# Tuning a minibinder against ribosomal protein bL12

The target is the large ribosomal subunit protein bL12 from Ureaplasma parvum serovar 3.

Target sequence: MSKLTIEQFIAAIKEMSMLELNDLVKAIETEFGVSAAAPVAAAAAPVAAEAPTEVTIKLVEAGTNKVGVIKLIREITGLGLMEAKTAAETAGSVIKEDVKTEEANEIKKKFDELGAKVQLV

Starting binder sequence: SSWRERRRRRAARILVRMAYKAMDIKAERPDGTLDPEDRRLFLRRTREAIRLATDPEVLRDLRELERMLRNGPLDEAVVMHMIDITERLQ

A model of the two together, with the target as the first chain:
Amino acid sequence: MSKLTIEQFIAAIKEMSMLELNDLVKAIETEFGVSAAAPVAAAAAPVAAEAPTEVTIKLVEAGTNKVGVIKLIREITGLGLMEAKTAAETAGSVIKEDVKTEEANEIKKKFDELGAKVQLV
Amino acid sequence: SSWRERRRRRAARILVRMAYKAMDIKAERPDGTLDPEDRRLFLRRTREAIRLATDPEVLRDLRELERMLRNGPLDEAVVMHMIDITERLQ
């Protein structure tokens, strides 16, 4: 019988180097097809601070290409021209909430190309 | 060439300034009413940009902008057309 107690497992881990621990984590992730870094609690109500699957996009600064930023804000939000201008001129404006991280990274890239700074929170 | 690039950047600056002035006017008059002095200024700046432009598609867009500025108010569509031209010039 090869089942380890938790104490035996911890003892083995204590003897491992950081490189060996990293390799163990990678092997576990490969074997089970998941990240070992964060277990998922399926029964509890979602906590807003859990896993970065969704983020909020905030505009830190518009940069020098403000008209391009205004256009991008209109495209993302559907705001009218004057509302988009106000958002572009307001530091910390929330551009979009609850955006999937992958989509948020694409949007951030568009703002970066215009010389703007956004924050994903 | 660097000559064409400098002309393109100058035309872009003209359109950016026009777009911002147009937005300021709309903030004061949401219907986009354009008094004769401002209309003359926008037409003059558009014609300056036409003289600077070397790309046939940009020229077509600038001539459409000039046509829009001859008649009617500064609708959101007019201001967005200014912004779209700027994007093509950058």
């Amino acid at each position: 019988m090869s089942k380890l107690t938790i104490e035996q497992f911890i003892a083995a881990i204590k003897e491992m180097s950081m490189l060996e621990l990293n390799d163990l984590v990678k092997a576990i992730e490969t074997e089970f097809g998941v990240s070992a870094a964060a277990p998922v609690a399926a029964a509890a109500a979602p906590v807003a601070a859990e896993a970065p699957t969704e983020v909020t996009i905030k505009l830190v600064e518009a940069g020098t290409n403000k008209v391009g930023v205004i256009k991008l804000i209109r495209e993302i939000t559907g705001l009218g021209l004057m509302e988009a201008k106000t958002a572009a001129e307001t530091a910390g404006s929330v551009i979009k909430e609850d955006v999937k991280t992958e989509e948020a990274n694409e949007i951030k890239k568009k703002f970066d190309e215009l010389g703007a700074k956004v924050q994903l929170v | 060439s660097s000559w064409r690039e400098r002309r393109r950047r100058r035309a872009a600056r003209i359109l950016v300034r026009m777009a911002y002035k147009a937005m300021d006017i709309k903030a004061e008059r949401p219907d986009g009413t354009l008094d004769p002095e401002d209309r003359r200024l926008f037409l003059r700046r558009t014609r300056e940009a036409i003289r600077l432009a070397t790309d046939p598609e940009v020229l077509r867009d600038l001539r459409e902008l000039e046509r829009m500025l001859r008649n009617g108010p500064l609708d959101e569509a007019v201001v967005m057309h200014m912004i779209d031209i700027t994007e093509r010039l950058q």

Every structure here is a computer model, and every binding outcome is predicted from those models rather than measured.

## Step 1: M23→D + R88→A

How would M23→D + R88→A change the binder's engagement with the target?

Prediction: It greatly weakens engagement compared with the starting design, which remains our template, the best design so far.

On binder helix 1, M23 nestles against target I70, L81, M82 and K85, while R88 on helix 4 makes no lasting contact. The variant has no reliable bound pose. Putting a charge against a largely hydrophobic patch is a plausible cause, though this pair cannot separate the two substitutions.

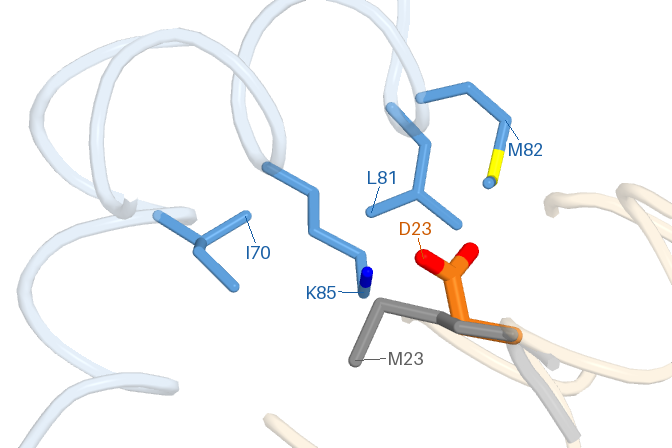
M23→D overlaid on the template's pose near target I70, L81, M82 and K85, with the old side chain gray, the new one orange and target residues blue. Only one of the repeated predictions is pictured each time, with dashes for its possible hydrogen bonds; a bond that most other predictions lack is treated as absent in the text.

## Step 2: V16→M + M23→D

What impact does V16→M + M23→D have on binding strength?

Prediction: Binding strength is about the same, and the template stays.

The binder shifts, and D23 forms a salt bridge with target R74 while touching L81 and hydrogen bonding to its backbone. Binder Y20 moves from target K66 and V67 to L81 and M82. Meanwhile, position 16 loses target V67, and binder E76 loses its own bond to the L81 backbone. The gains and losses appear to cancel.

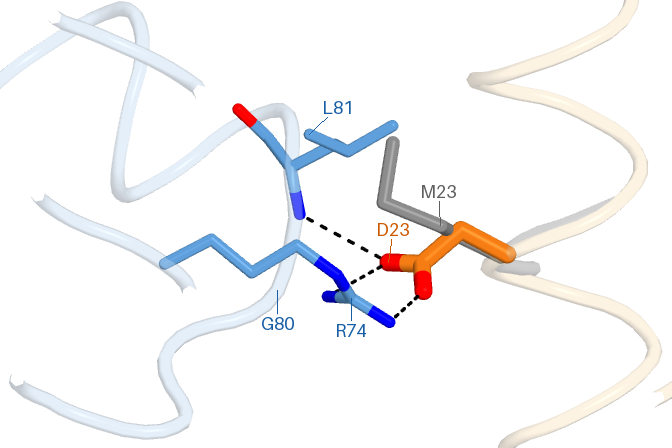
M23→D beside target R74, G80 and L81, with the old binder overlaid on the new pose.

## Step 3: D84→K + E87→K

Does D84→K + E87→K favor binding or disfavor it?

Prediction: It strongly disfavors binding.

In the template, both of these helix 4 acids form salt bridges with target K71. With lysines in their place, the model cannot position the binder with confidence. Reversing the charges probably turns attraction to K71 into repulsion, although the share of each substitution is unknown.

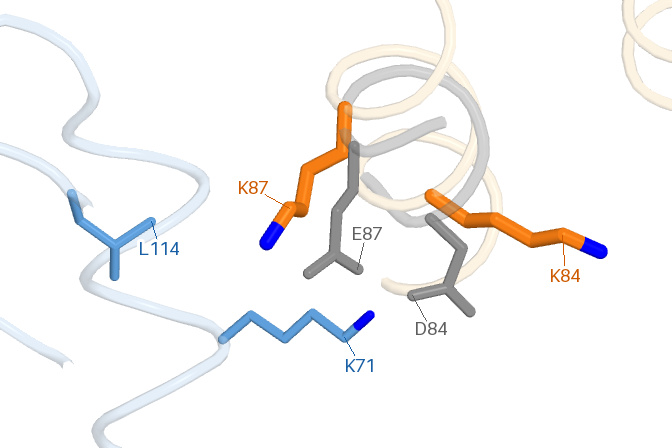
D84→K and E87→K with target K71 and L114.

## Step 4: M23→D

What's the binding verdict on M23→D alone?

Prediction: Unfavorable, with much weaker binding.

Methionine's packing against target I70, L81, M82 and K85 is gone, and no convincing pose emerges. This substitution is therefore enough to produce a loss like that of step 1. Since it is tolerated alongside V16→M, aspartate here seems to depend on the rest of the binding face.

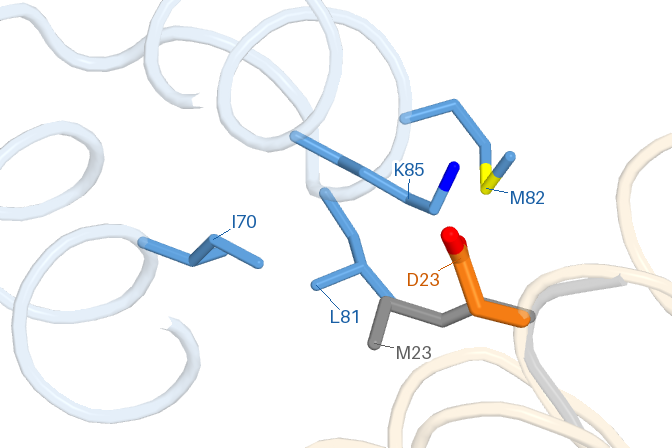
M23→D placed on the template's pose, facing target I70, L81, M82 and K85.

## Step 5: I83→L

How would I83→L change engagement with the target?

Prediction: It weakens engagement.

I83, on binder helix 4, rests against target V67 and K71, whereas the leucine variant's placement is uncertain. The two side chains are equal in size but branch at different carbons, so leucine may fit the starting arrangement less snugly.

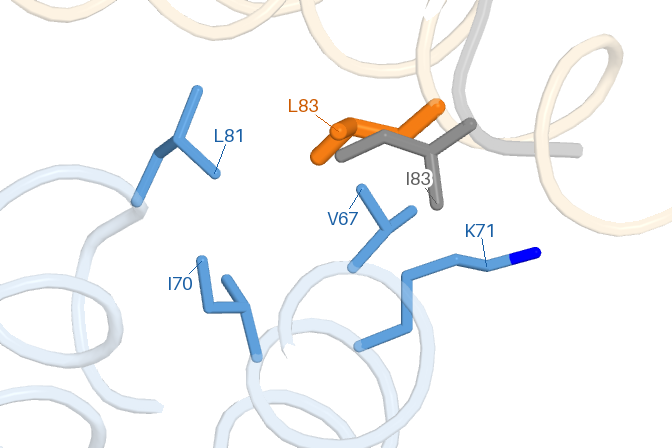
I83→L among target V67, I70, K71 and L81.

## Step 6: M23→D + I83→L

What does M23→D + I83→L do to binding strength?

Prediction: Binding strength increases, and this design becomes the template.

The pose shifts much as in step 2. D23 pairs with target R74, touches L81 and accepts a hydrogen bond from its backbone, while binder L83 lies against target K71 and L81. Binder V16 leaves target V67, and Y20 trades target K66 and V67 for L81 and M82. The move also brings binder K26 near target R74, a like charge.

Two substitutions that each hurt alone help together. A reasonable reading is that leucine suits the pose in which aspartate finds its polar partners.

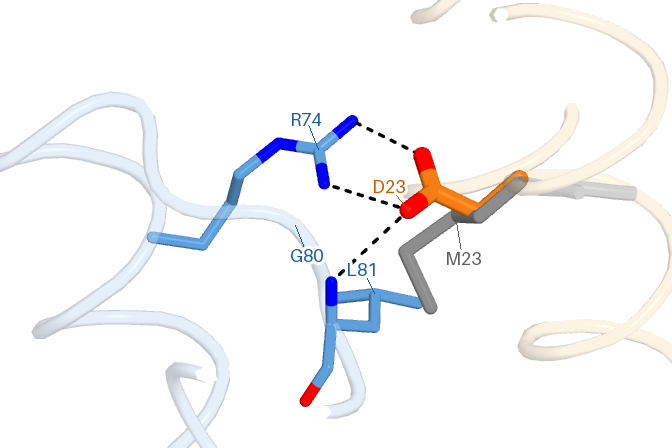
M23→D with target R74, G80 and L81, the old binder superimposed on the new pose.

## Step 7: D24→A + M80→Q

Is binding favored or disfavored by D24→A + M80→Q?

Prediction: It is disfavored, so the template is unchanged.

Binder M80, on helix 4, packs against target K71 and E75, but glutamine only grazes those residues and R74. Position 24, on helix 1, has no consistent contact in either form. The contacts point toward M80→Q, perhaps because a polar amide covers the carbon stems of charged residues poorly, but it is not tested alone.

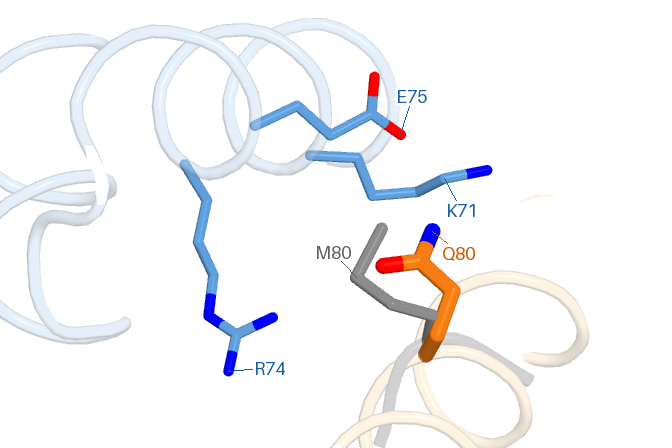
M80→Q next to target K71, R74 and E75.

## Step 8: E87→Y + Q90→R

What's the verdict on E87→Y + Q90→R?

Prediction: Indifferent, with no real change in binding, and the pair is not kept.

On binder helix 4, E87 hydrogen bonds to target N65 and forms a salt bridge with K71. In a shifted pose, tyrosine instead lies along target K66, V67 and I70 and hydrogen bonds to E89. At the binder's tail, Q90's contact with target V67 gives way to an arginine salt bridge with target E89, close to the positive K85. Binder D84 also loses target K71, so one network seems to replace another of similar worth.

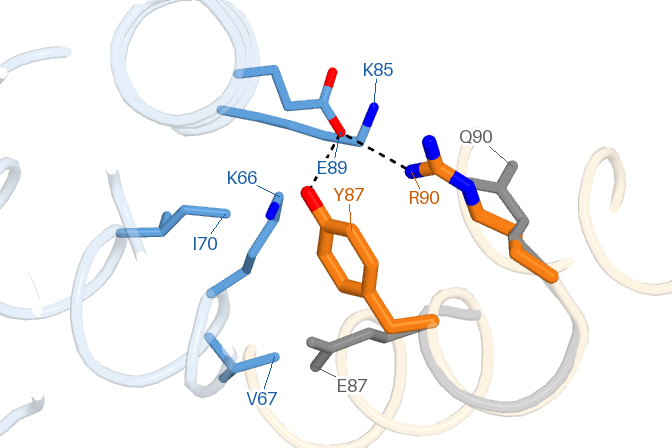
E87→Y and Q90→R near target K66, V67, I70, K85 and E89, with the old binder overlaid on the new pose.

## Step 9: V16→M + D24→A

How would V16→M + D24→A alter the binder's engagement?

Prediction: It strengthens engagement, and both substitutions join the template.

V16 on helix 1 has no stable contact in the current pose, and the longer methionine just brushes target V67. Position 24 has no regular partner before or after. These contacts do not explain the gain, and neither substitution can take the credit alone.

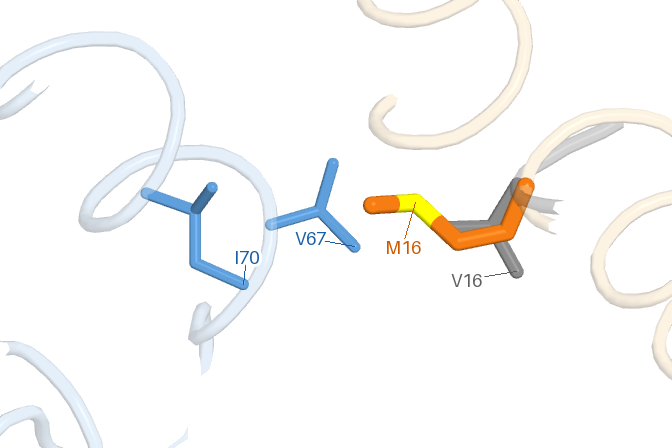
V16→M near target V67 and I70.

## Step 10: M80→Y

How does M80→Y affect binding strength?

Prediction: Binding strength decreases sharply.

Tyrosine keeps methionine's contact with target K71, drops E75 and adds a hydrogen bond to R74. The binder also moves, carrying its L83 from target K71 and L81 over to V67, I70 and K85. The rigid ring may be too bulky for the template's pose, a cost the new hydrogen bond apparently cannot repay.

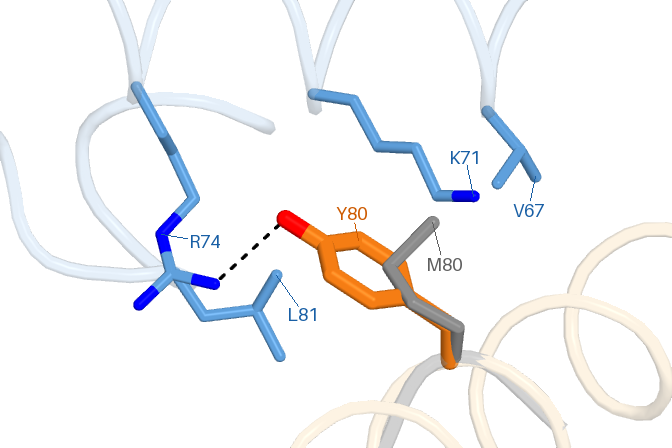
M80→Y with target V67, K71, R74 and L81, the old binder superimposed on the new pose.

## Step 11: M16→Y + T86→Y

Does M16→Y + T86→Y favor binding or disfavor it?

Prediction: It heavily disfavors binding.

Both binder positions lie by target V67, with M16 touching it lightly from helix 1 and T86 more firmly from helix 4. With two tyrosines, no dependable complex is found. Crowding is a plausible reason, though either ring could be responsible.

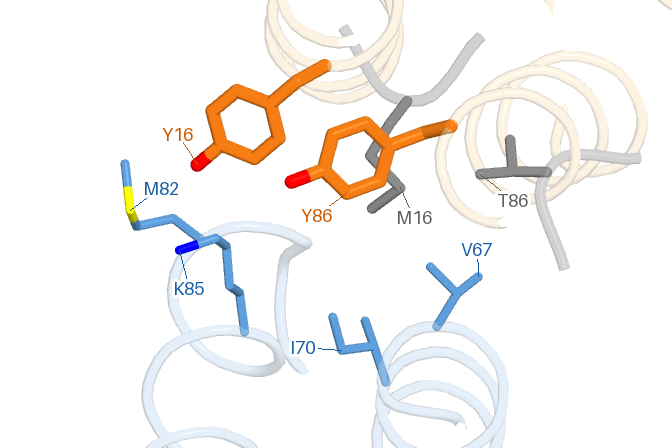
M16→Y and T86→Y with target V67, I70, M82 and K85.

## Step 12: V79→L + E87→Q

What's the binding verdict on V79→L + E87→Q?

Prediction: Unfavorable, with far weaker binding.

Binder position 79, on helix 4, only skims target R74 and L81 as either valine or leucine. Q87 still touches target N65 and V67, but it loses G68 and the hydrogen bond to N65, and the salt bridge with K71 becomes a hydrogen bond. The missing charge may matter in this pose, though an effect of the larger leucine cannot be excluded.

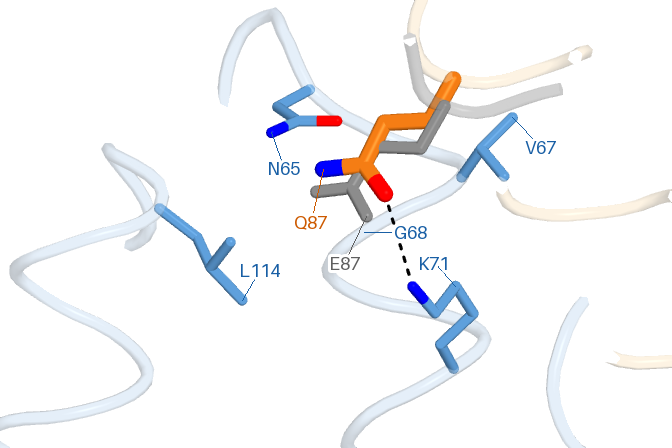
E87→Q with target N65, V67, G68 and K71.

## Step 13: E76→L + D84→E

How would E76→L + D84→E change engagement?

Prediction: It weakens engagement considerably.

In the template's helix 4, E76 pairs with target R74 and D84 with target K71. Both salt bridges disappear as the pose shifts, leaving L76 in faint contact with K71 and R74, and E84 against target V67. Leucine cannot pair with a charge, and glutamate's matching charge does not preserve aspartate's partner here. The lost bridges probably account for much of the drop.

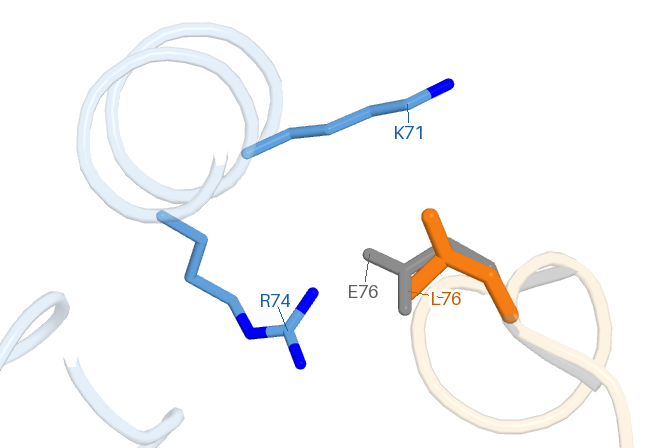
E76→L beside target K71 and R74, with the old binder overlaid on the new pose.

## Step 14: D23→V + K26→W

What is the impact of D23→V + K26→W on binding strength?

Prediction: Binding strength falls steeply.

Replacing binder K26 on helix 1 removes a positive charge near target R74, which might seem helpful. But valine can supply neither D23's salt bridge with R74 nor its hydrogen bond to the target L81 backbone, and the variant has no well-defined pose. Those losses, the bulk of tryptophan or both could be at fault.

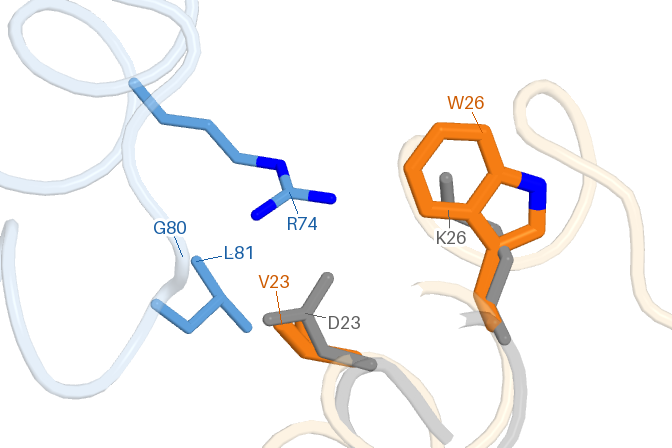
D23→V and K26→W placed on the template's pose near target R74, G80 and L81.

## Step 15: V79→L + L83→K

Does V79→L + L83→K work for binding or against it?

Prediction: It works strongly against binding.

Binder L83 sits against target K71 and L81, while V79 is only in glancing contact with R74 and L81. The variant cannot be placed reliably. Lysine at 83 would put a positive charge between another lysine and a hydrophobic side chain, a likely mismatch. Still, V79→L also appears in step 12 and may contribute to both losses.

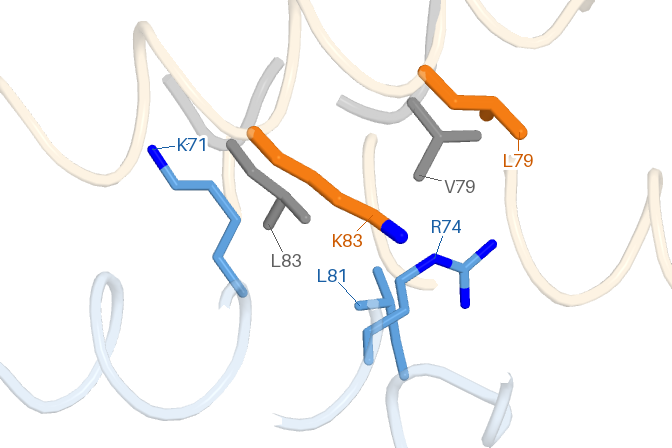
V79→L and L83→K with target K71, R74 and L81.

## Step 16: E76→D + Q90→R

What's the verdict on E76→D + Q90→R?

Prediction: Unfavorable, with much weaker binding.

The shorter acid at binder position 76 keeps the salt bridge to target R74, and arginine at the tail touches target V67 more loosely than glutamine does. Such modest contact changes leave the size of the loss unexplained.

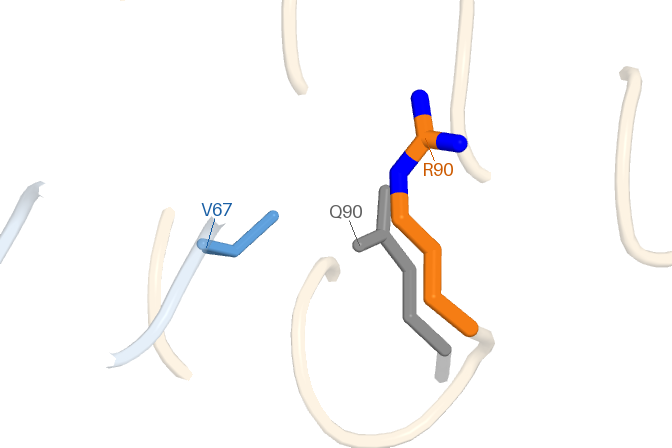
Q90→R beside target V67.

## Step 17: Y20→L

How would Y20→L change the binder's engagement with the target?

Prediction: It strengthens engagement, and the substitution is kept.

On helix 1, leucine meets the same target residues as tyrosine: L81, M82 and K85. Elsewhere, binder M16 now reaches target K85, and Q90 gains contact with target N65 and a hydrogen bond to the V67 backbone, while M80 lets go of target E75. The smaller side chain may let the binder settle more comfortably.

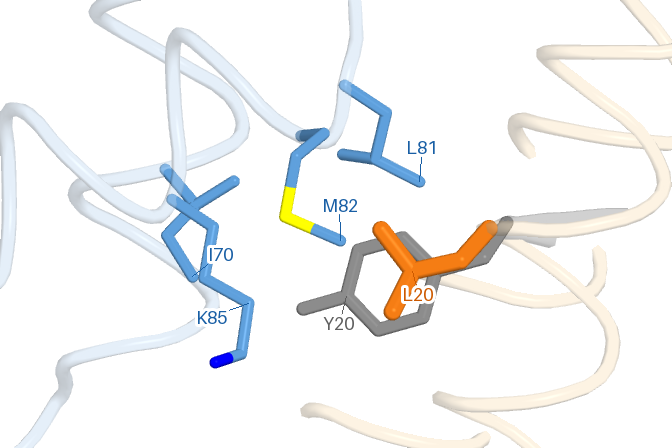
Y20→L with target I70, L81, M82 and K85.

## What this target wants from a binder

The best design carries V16→M + Y20→L + M23→D + D24→A + I83→L. Its interface is confidently modeled, and it is predicted to bind far better than the starting design.

Final binder sequence: SSWRERRRRRAARILMRMALKADAIKAERPDGTLDPEDRRLFLRRTREAIRLATDPEVLRDLRELERMLRNGPLDEAVVMHMLDITERLQ

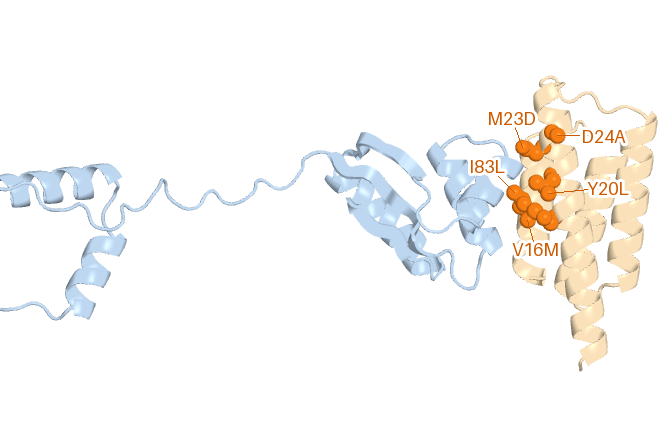
The final complex, with the target pale blue, the binder pale orange and side chains that differ from the start as orange spheres.

The predictions favor acids facing the target's R74 and K71. Binder D23 and E76 pair with the arginine, and D84 and E87 with the lysine. Hydrogen bonds extend this network, from D23 to the target L81 backbone, from E87 and Q90 to target N65, and from Q90 to the target V67 backbone.

Alongside the charges, they favor medium-sized hydrophobic side chains. Binder L20 covers target L81, M82 and K85, M16 adds to the contact with K85, M80 leans on K71, and L83 spans K71 and L81. The small binder T86 rests on target V67. D23 and L83 are best introduced together, since either alone weakens the starting design's predicted binding.

The models argue against tyrosine at binder position 80 and, less directly because the substitutions come in pairs, against glutamine at 80, lysines at 83, 84 and 87, and large rings at 16, 26 and 86. Variants that remove an interface acid fare poorly, except for one that finds new partners in a shifted pose and breaks even. Even conservative swaps deserve caution, because their predicted value can depend on the rest of the interface.